The starting design is a 116-residue nanobody modelled with all three CDR loops against an SH3 domain-containing protein from Amycolatopsis antarctica.

Target: MGIGVATAATLLTMSAPAGAQTSDVQPADVHAADTLLYAGPNGASIRETASSKGKLVEHVSAGTGIRVQCRTTSSAGNYWYRIYSLPKNTYVYSGNMTSAPGIPSC

Starting nanobody: QVQLVESGGGLVQPGGRLRLSCAASGFTGPPIFMQWYRQSPGTERELVAAITKRNGYTDYGDSVKGRFTISRDNAKTTVYLEMNSLKPEDTATYYCSAYVGGSEYWGRGTQVTVSS

Here is the predicted structure of the unmutated complex.
Amino acid sequence: MGIGVATAATLLTMSAPAGAQTSDVQPADVHAADTLLYAGPNGASIRETASSKGKLVEHVSAGTGIRVQCRTTSSAGNYWYRIYSLPKNTYVYSGNMTSAPGIPSC
Amino acid sequence: QVQLVESGGGLVQPGGRLRLSCAASGFTGPPIFMQWYRQSPGTERELVAAITKRNGYTDYGDSVKGRFTISRDNAKTTVYLEMNSLKPEDTATYYCSAYVGGSEYWGRGTQVTVSS
């Protein structure tokens, strides 16, 4: 007869930079499905569609962190990441971002 | 330290107008996105409007299109929400948020009440 020990419930690491969090401002809840990636050396353009012809929403400089929700494929066969943050989905070309395993398909 | 402070809420009659302000400080540069959210008791937080640091890019939730306008000052550190043709359904706490470096930051909110 063995008794399993319950594992301590939560090891939540702070995902935001220390200087970005204060007692008066709280980040959004943890987005466990979202993966933090970074713009590559030429930066990355955020667009309204998963296409290099999609309307430009914003351009971010190299090293900028972006949380990506999922991966989709453009009609040209290229991978794009869908981004959390606007009333509608926005996208960034995967070739301009770092990569990680386990990013789900949209 | 990062700080977002909302102001301009209040009590207004249906059909009325309000202008909300959100002052952002403590960022090393303009946030990628600044946004307005709202929440009524018993509901989920609803995204109302968004603006980027890029000049002129804005977007709106369907329920406020044509009635609300988001804008930003020249320094891109203060964001405004101009609310027209207010309805009882617009009653909520309105929160400002900023997206920087993969993180969202939130203000404490300002109350808007639309009641006859």
């Amino acid at each position: 007869m063995g008794i399993g020990v319950a594992t301590a419930a939560t090891l939540l690491t702070m995902s935001a930079p220390a200087g970005a969090q204060t007692s008066d401002v709280q980040p959004a809840d943890v987005h466990a499905a979202d993966t933090l990636l970074y713009a590559g050396p030429n930066g990355a353009s955020i667009r309204e569609t998963a296409s290099s012809k999609g309307k430009l929403v914003e351009h971010v400089s190299a090293g900028t962190g972006i949380r990506v929700q999922c991966r989709t494929t453009s009609s040209a066969g290229n991978y794009w990441y869908r981004i959390y943050s606007l009333p509608k989905n926005t996208y960034v070309y995967s070739g301009n971002m770092t990569s990680a395993p386990g990013i789900p398909s949209c | 330290q990062v700080q977002l402070v909302e102001s301009g809420g209040g009590l207004v009659q249906p059909g009325g107008r309000l202008r909300l302000s959100c002052a952002a400080s403590g960022f090393t540069g303009p946030p990628i996105f600044m946004q307005w959210y709202r929440q009524s008791p018993g509901t989920e937080r609803e995204l109302v409007a968004a603006i980027t640091k890029r000049n002129g890019y804005t977007d709106y939730g369907d329920s406020v299109k044509g009635r609300f306008t988001i804008s930003r000052d020249n320094a891109k550190t203060t964001v405004y929400l101009e609310m027209n043709s207010l309805k009882p359904e617009d009653t909520a706490t309105y929160y400002c948020s900023a997206y920087v470096g993969g993180s969202e930051y939130w203000g404490r909110g300002t109350q808007v009440t639309v009641s006859s």

Numbering is sequential along each chain, and residues belong to the binder unless marked as the target's. CDR2 gathers around target E58, CDR1 and framework L47 cover a patch including target V57, V60 and L86, and CDR3 hydrogen-bonds to target G65 and R67. All structures and binding effects are computed, not measured. The starting design is the first reference, and only an improved mutant replaces it.

## Mutant 1: Y57R

Y57 hydrogen-bonds to target E48 and lies against target K55 and V57. After Y57R, does binding go down?

Prediction: Yes, modelled binding goes down. No reliable pose emerges. Arginine could pair with glutamate, but charge apparently cannot replace the phenol ring.

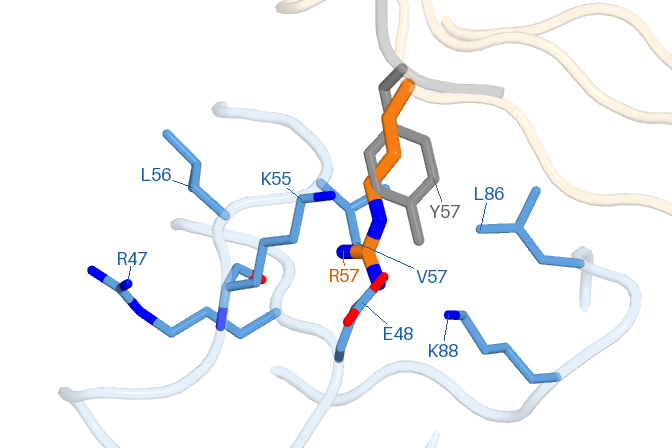
Y57R overlaid on the reference pose near target E48 and V57, with the old side chain gray, the new orange and target residues blue. These views use one predicted model apiece and draw its polar contacts as dashes; only those that persist from model to model count as bonds in the text.

## Mutant 2: T52K

T52 rests against target E58. Assuming T52K is introduced, is binding predicted to drop?

Prediction: Yes, it is predicted to drop. Placement becomes uncertain, perhaps because lysine is too long here despite its complementary charge.

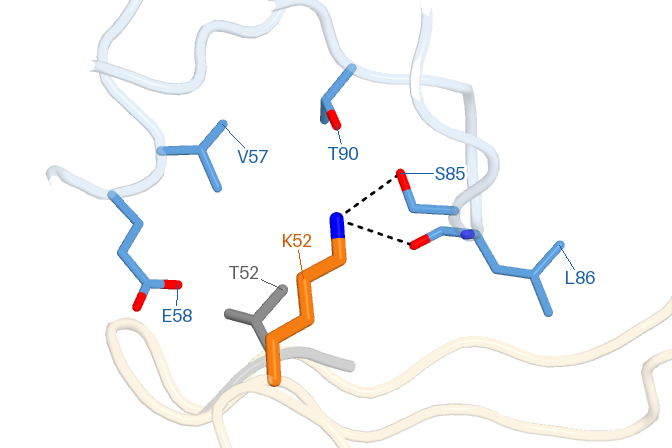
T52K beside target V57, E58 and L86.

## Mutant 3: Y99K

Y99 hydrogen-bonds to the backbone of target R67. With Y99K, would the complex be more or less stable?

Prediction: About equally stable in the model. The pose shifts, with K99 bonding to the backbone of target Y84 and Y57 to target K88, possibly offsetting the lost bond.

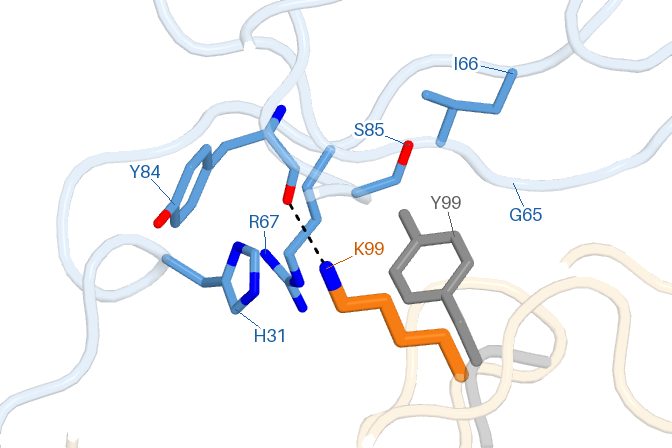
Y99K near target R67 and Y84.

## Mutant 4: R54M and Y57K

R54's backbone bonds to target E58, and Y57 bonds to target E48. Does the R54M/Y57K mutant retain, exceed or fall short of the reference's binding?

Prediction: Its computed binding falls short. There is no dependable pose. This echoes Y57R, although either mutation could be responsible.

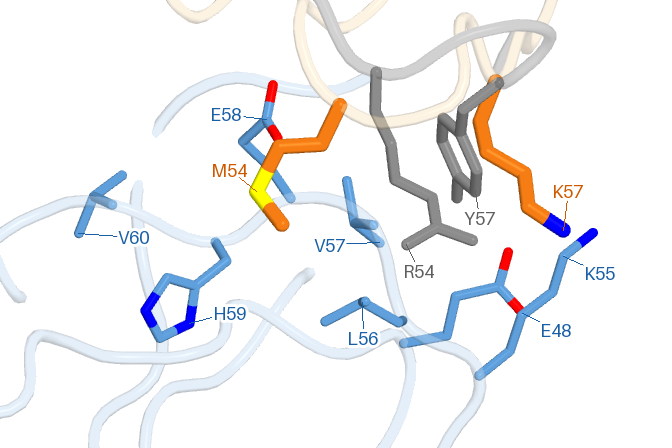
R54M and Y57K overlaid on the reference pose near target E48 and E58.

## Mutant 5: S103R

S103, in CDR3, makes no consistent target contact. Is S103R expected to increase affinity?

Prediction: Yes, an increase is expected, and this becomes the reference. R103 also lacks a lasting contact, so the benefit seems indirect. In a shifted pose, L47 meets target Y84, Y57 bonds to target K88, and D59 trades its salt bridge with that lysine for contact with target L86.

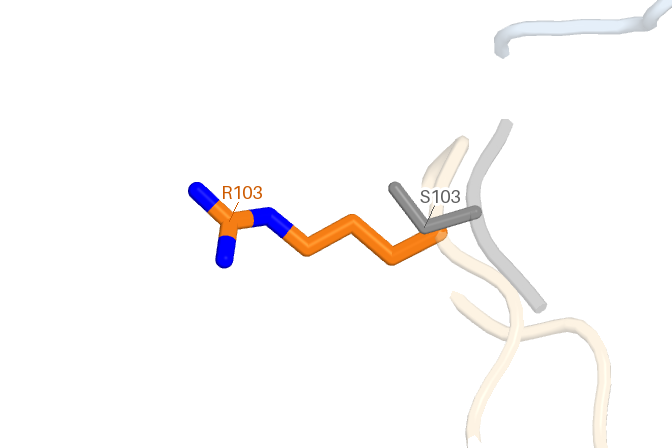
S103R, with the old binder overlaid on the new pose and no target residue close enough to draw.

## Mutant 6: Y99F

Y99 still bonds to the backbone of target R67. How does Y99F alter the interaction?

Prediction: The modelled interaction is greatly diminished. No pose is trustworthy, suggesting that the hydroxyl matters in this setting.

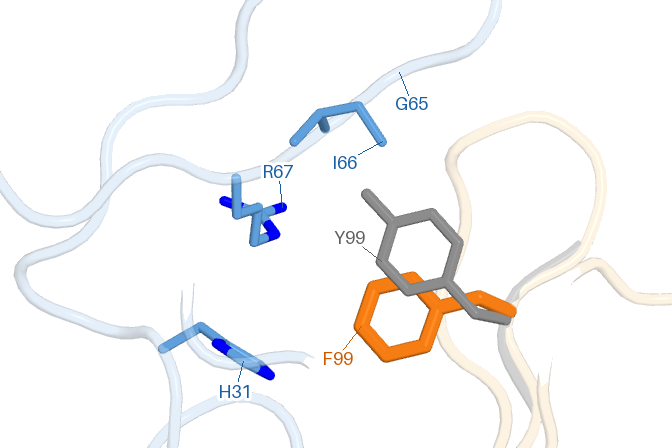
Y99F overlaid on the reference pose near target G65 and R67.

## Mutant 7: Y57W

Y57 now bonds to target E48 and K88 while touching target V57 and L86. After Y57W, does binding go down?

Prediction: Yes, predicted binding falls sharply. The binder cannot be placed reliably. Tryptophan is bulkier and lacks the hydroxyl, so it probably cannot bridge both charged residues.

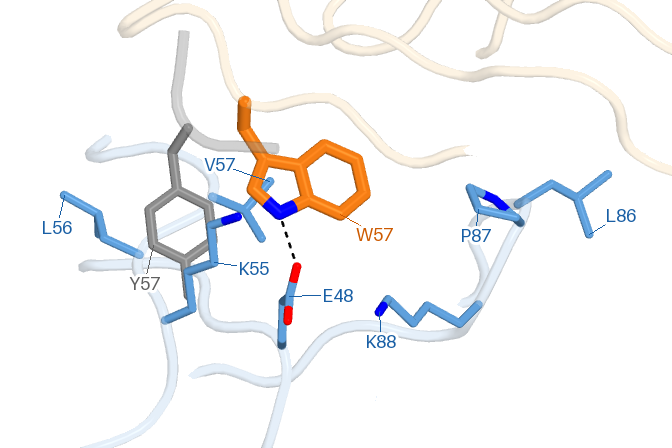
Y57W among target E48, V57, L86 and K88.

## Mutant 8: Y99F and E104D

Y99 bonds to the backbone of target R67, and E104 to target H31. Assuming Y99F and E104D enter together, is binding predicted to drop?

Prediction: No, it is predicted to rise, and both mutations carry forward. F99 lies against target G65 and R67, and D104 forms a salt bridge with that arginine. The pose shifts, adding hydrogen bonds from T52 and N55 to target E58, and from N55 to target V57. Since Y99F alone fares badly, the shorter acid probably enables an arrangement that suits phenylalanine. E104D alone is untested.

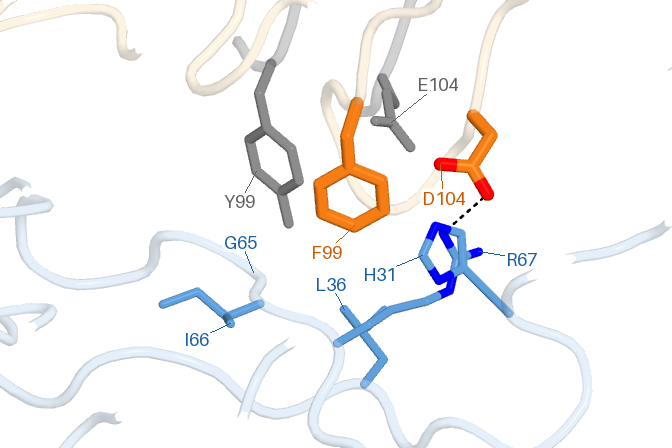
Y99F and E104D near target H31, G65 and R67.

## Mutant 9: F33W and D59Q

F33 touches target I46 and S85, while D59 lies along target L86, P87 and K88. With F33W and D59Q, would the complex be more or less stable?

Prediction: Far less stable, as modelled. Q59 preserves the old contacts, but W33 only grazes target I46, and R45, L47 and A50 each lose a contact. The larger ring is the likelier cause, though it is not tested separately.

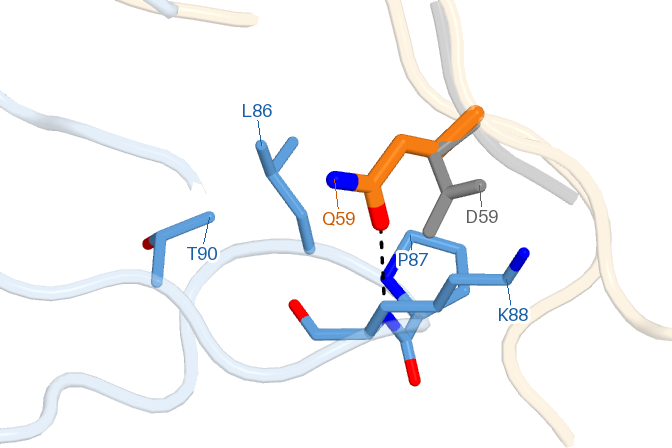
D59Q beside target L86, P87 and K88.

## Mutant 10: G102A

G102's backbone bonds to target R67. Does G102A retain, exceed or fall short of the reference's binding?

Prediction: Its computed binding falls short. A102 adds a backbone bond to target G65, but the pose shifts and T52 and N55 lose their bonds to target E58, which may outweigh the gain.

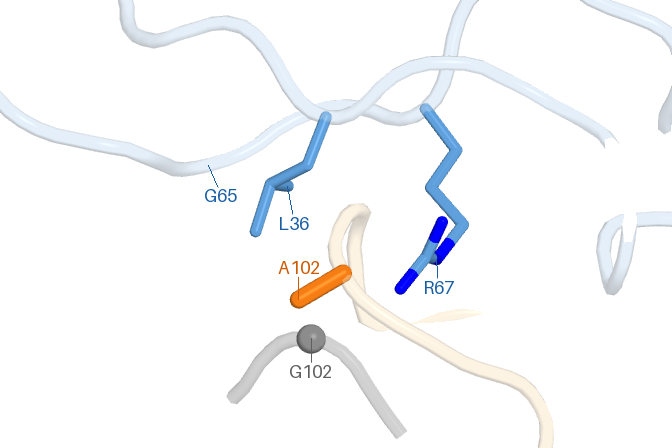
G102A near target L36, G65 and R67.

## Mutant 11: R54K and Y57F

R54's backbone holds target E58, and Y57 bridges target E48 and K88. Are R54K and Y57F expected to increase affinity?

Prediction: No, a large decrease is expected. No convincing pose remains. Losing the hydroxyl is the more plausible explanation, since lysine preserves arginine's backbone and charge.

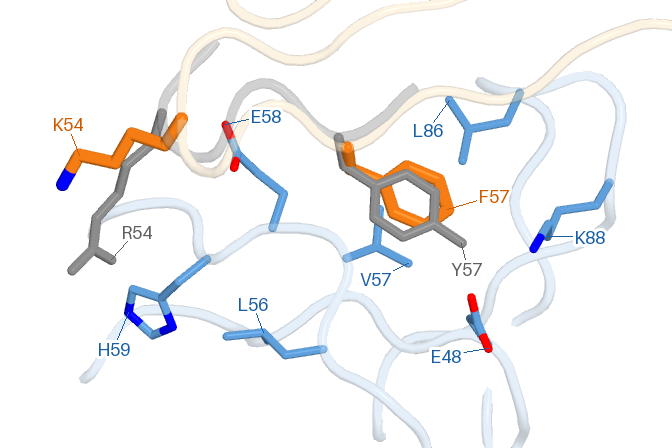
R54K and Y57F overlaid on the reference pose near target E48, E58 and K88.

## Mutant 12: I32Y and A50W

I32 touches target V60 and T64, and A50 touches target L86. How do I32Y and A50W alter the interaction?

Prediction: The computed interaction is much weaker. The pose is unresolved. Either large ring could overcrowd a site that fits a smaller side chain.

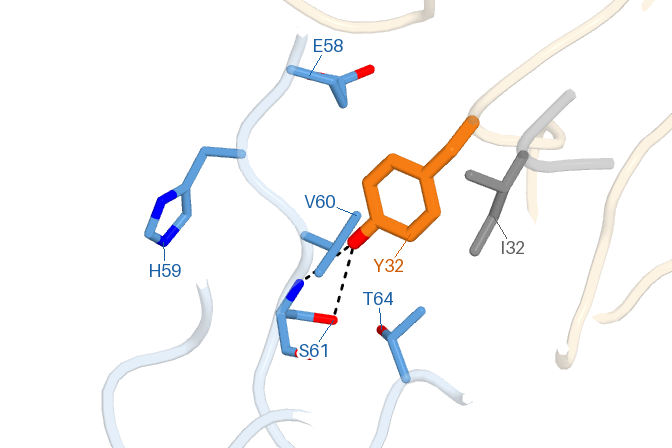
I32Y beside target V60 and T64.

## Mutant 13: N55G and D104E

N55 bonds to target V57 and E58, and D104 pairs with target R67. After N55G and D104E, does binding go down?

Prediction: Yes, predicted binding drops steeply. The binder sits differently, with G55 making no regular contact and E104 meeting target Y84 and L86. Both anchors are lost, and either loss may matter.

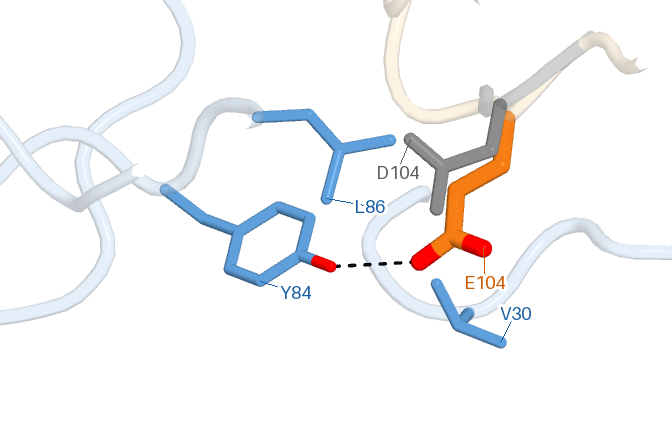
D104E near target V30, Y84 and L86, with the old binder overlaid on the new pose.

## Mutant 14: K53M and N55T

K53 only brushes target E58, while N55 bonds to it and to the backbone of target V57. Assuming K53M and N55T are introduced, is binding predicted to drop?

Prediction: No, it is predicted to stay about level. M53 has no consistent contact, and T55 keeps the bond to target V57. A new salt bridge from R54 to target E58 may compensate for bonds lost at binder positions 52 and 55.

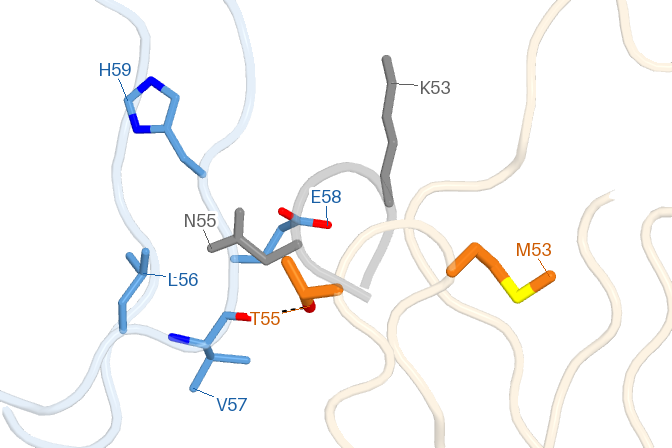
K53M and N55T near target V57 and E58.

## Mutant 15: I32V and K53G

I32 rests on target V60 and T64, and K53 skims target E58. With I32V and K53G, would the complex be more or less stable?

Prediction: More stable in the model, making this the reference. V32 contacts target V60 and I66, and G53's backbone bonds to target E58. Smaller residues may let the loops settle better, but neither mutation can be credited alone.

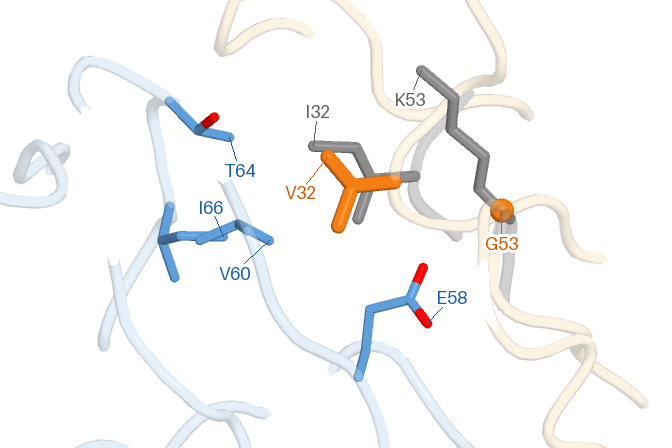
I32V and K53G near target E58, V60 and I66.

## Mutant 16: G53N and R54K

G53 and R54 both bond to target E58 through their backbones. Does the G53N/R54K mutant retain, exceed or fall short of the reference's binding?

Prediction: It roughly retains the predicted binding. Both bonds persist, probably because they depend little on these side chains.

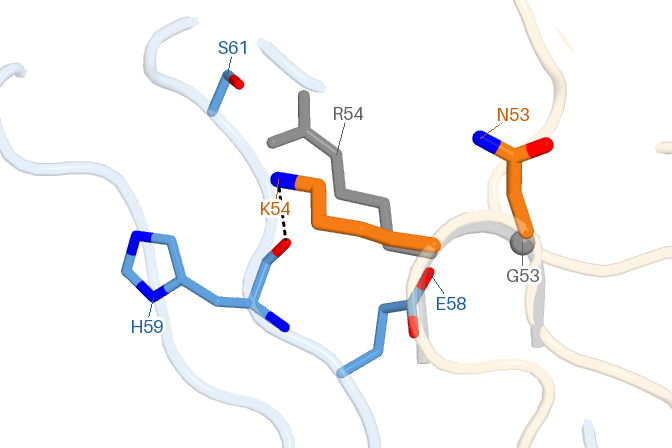
G53N and R54K near target E58, H59 and S61.

## Mutant 17: D104A

D104 forms the salt bridge with target R67. Is D104A expected to increase affinity?

Prediction: No, a large decrease is expected. No reliable pose survives removal of the carboxylate, suggesting that this charge pair is a central anchor.

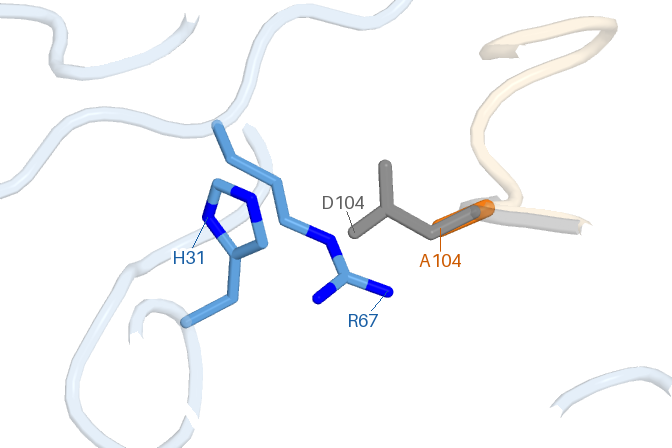
D104A overlaid on the reference pose near target H31 and R67.

## What the predictions favor

The best design is mutant 15, predicted to bind far better than the start. It carries I32V, K53G, Y99F, S103R and E104D.

Final nanobody: QVQLVESGGGLVQPGGRLRLSCAASGFTGPPVFMQWYRQSPGTERELVAAITGRNGYTDYGDSVKGRFTISRDNAKTTVYLEMNSLKPEDTATYYCSAFVGGRDYWGRGTQVTVSS

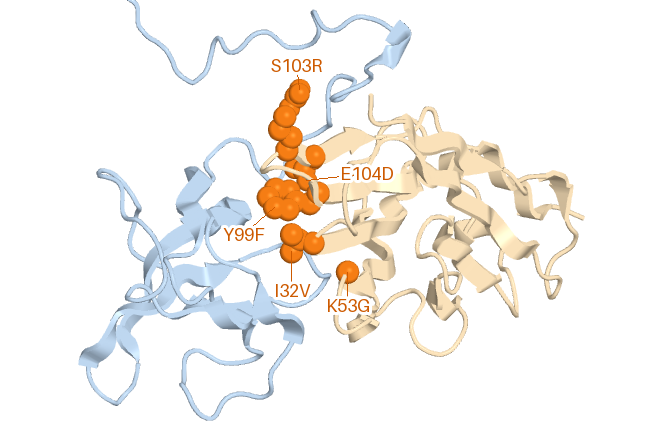
The final complex, with the target pale blue, the binder pale orange and mutated side chains as orange spheres.

The predictions favor three polar anchors. Y57 bridges target E48 and K88, and every mutant replacing it fares worse. The small T52 side chain and the backbone of binder positions 53 to 55 surround target E58, with some freedom in the side chains at those three positions. D104 pairs with target R67, and F99 is favored only alongside that aspartate. R103 helps without a consistent contact of its own.

Between the anchors, the models favor closely fitting hydrophobic residues: V32 against target V60 and I66, and F33, L47 and A50 around target L86. They argue against lysine at binder position 52, alanine at 102 or 104 and, on the evidence of paired mutations only, larger aromatic residues at 32, 33 and 50.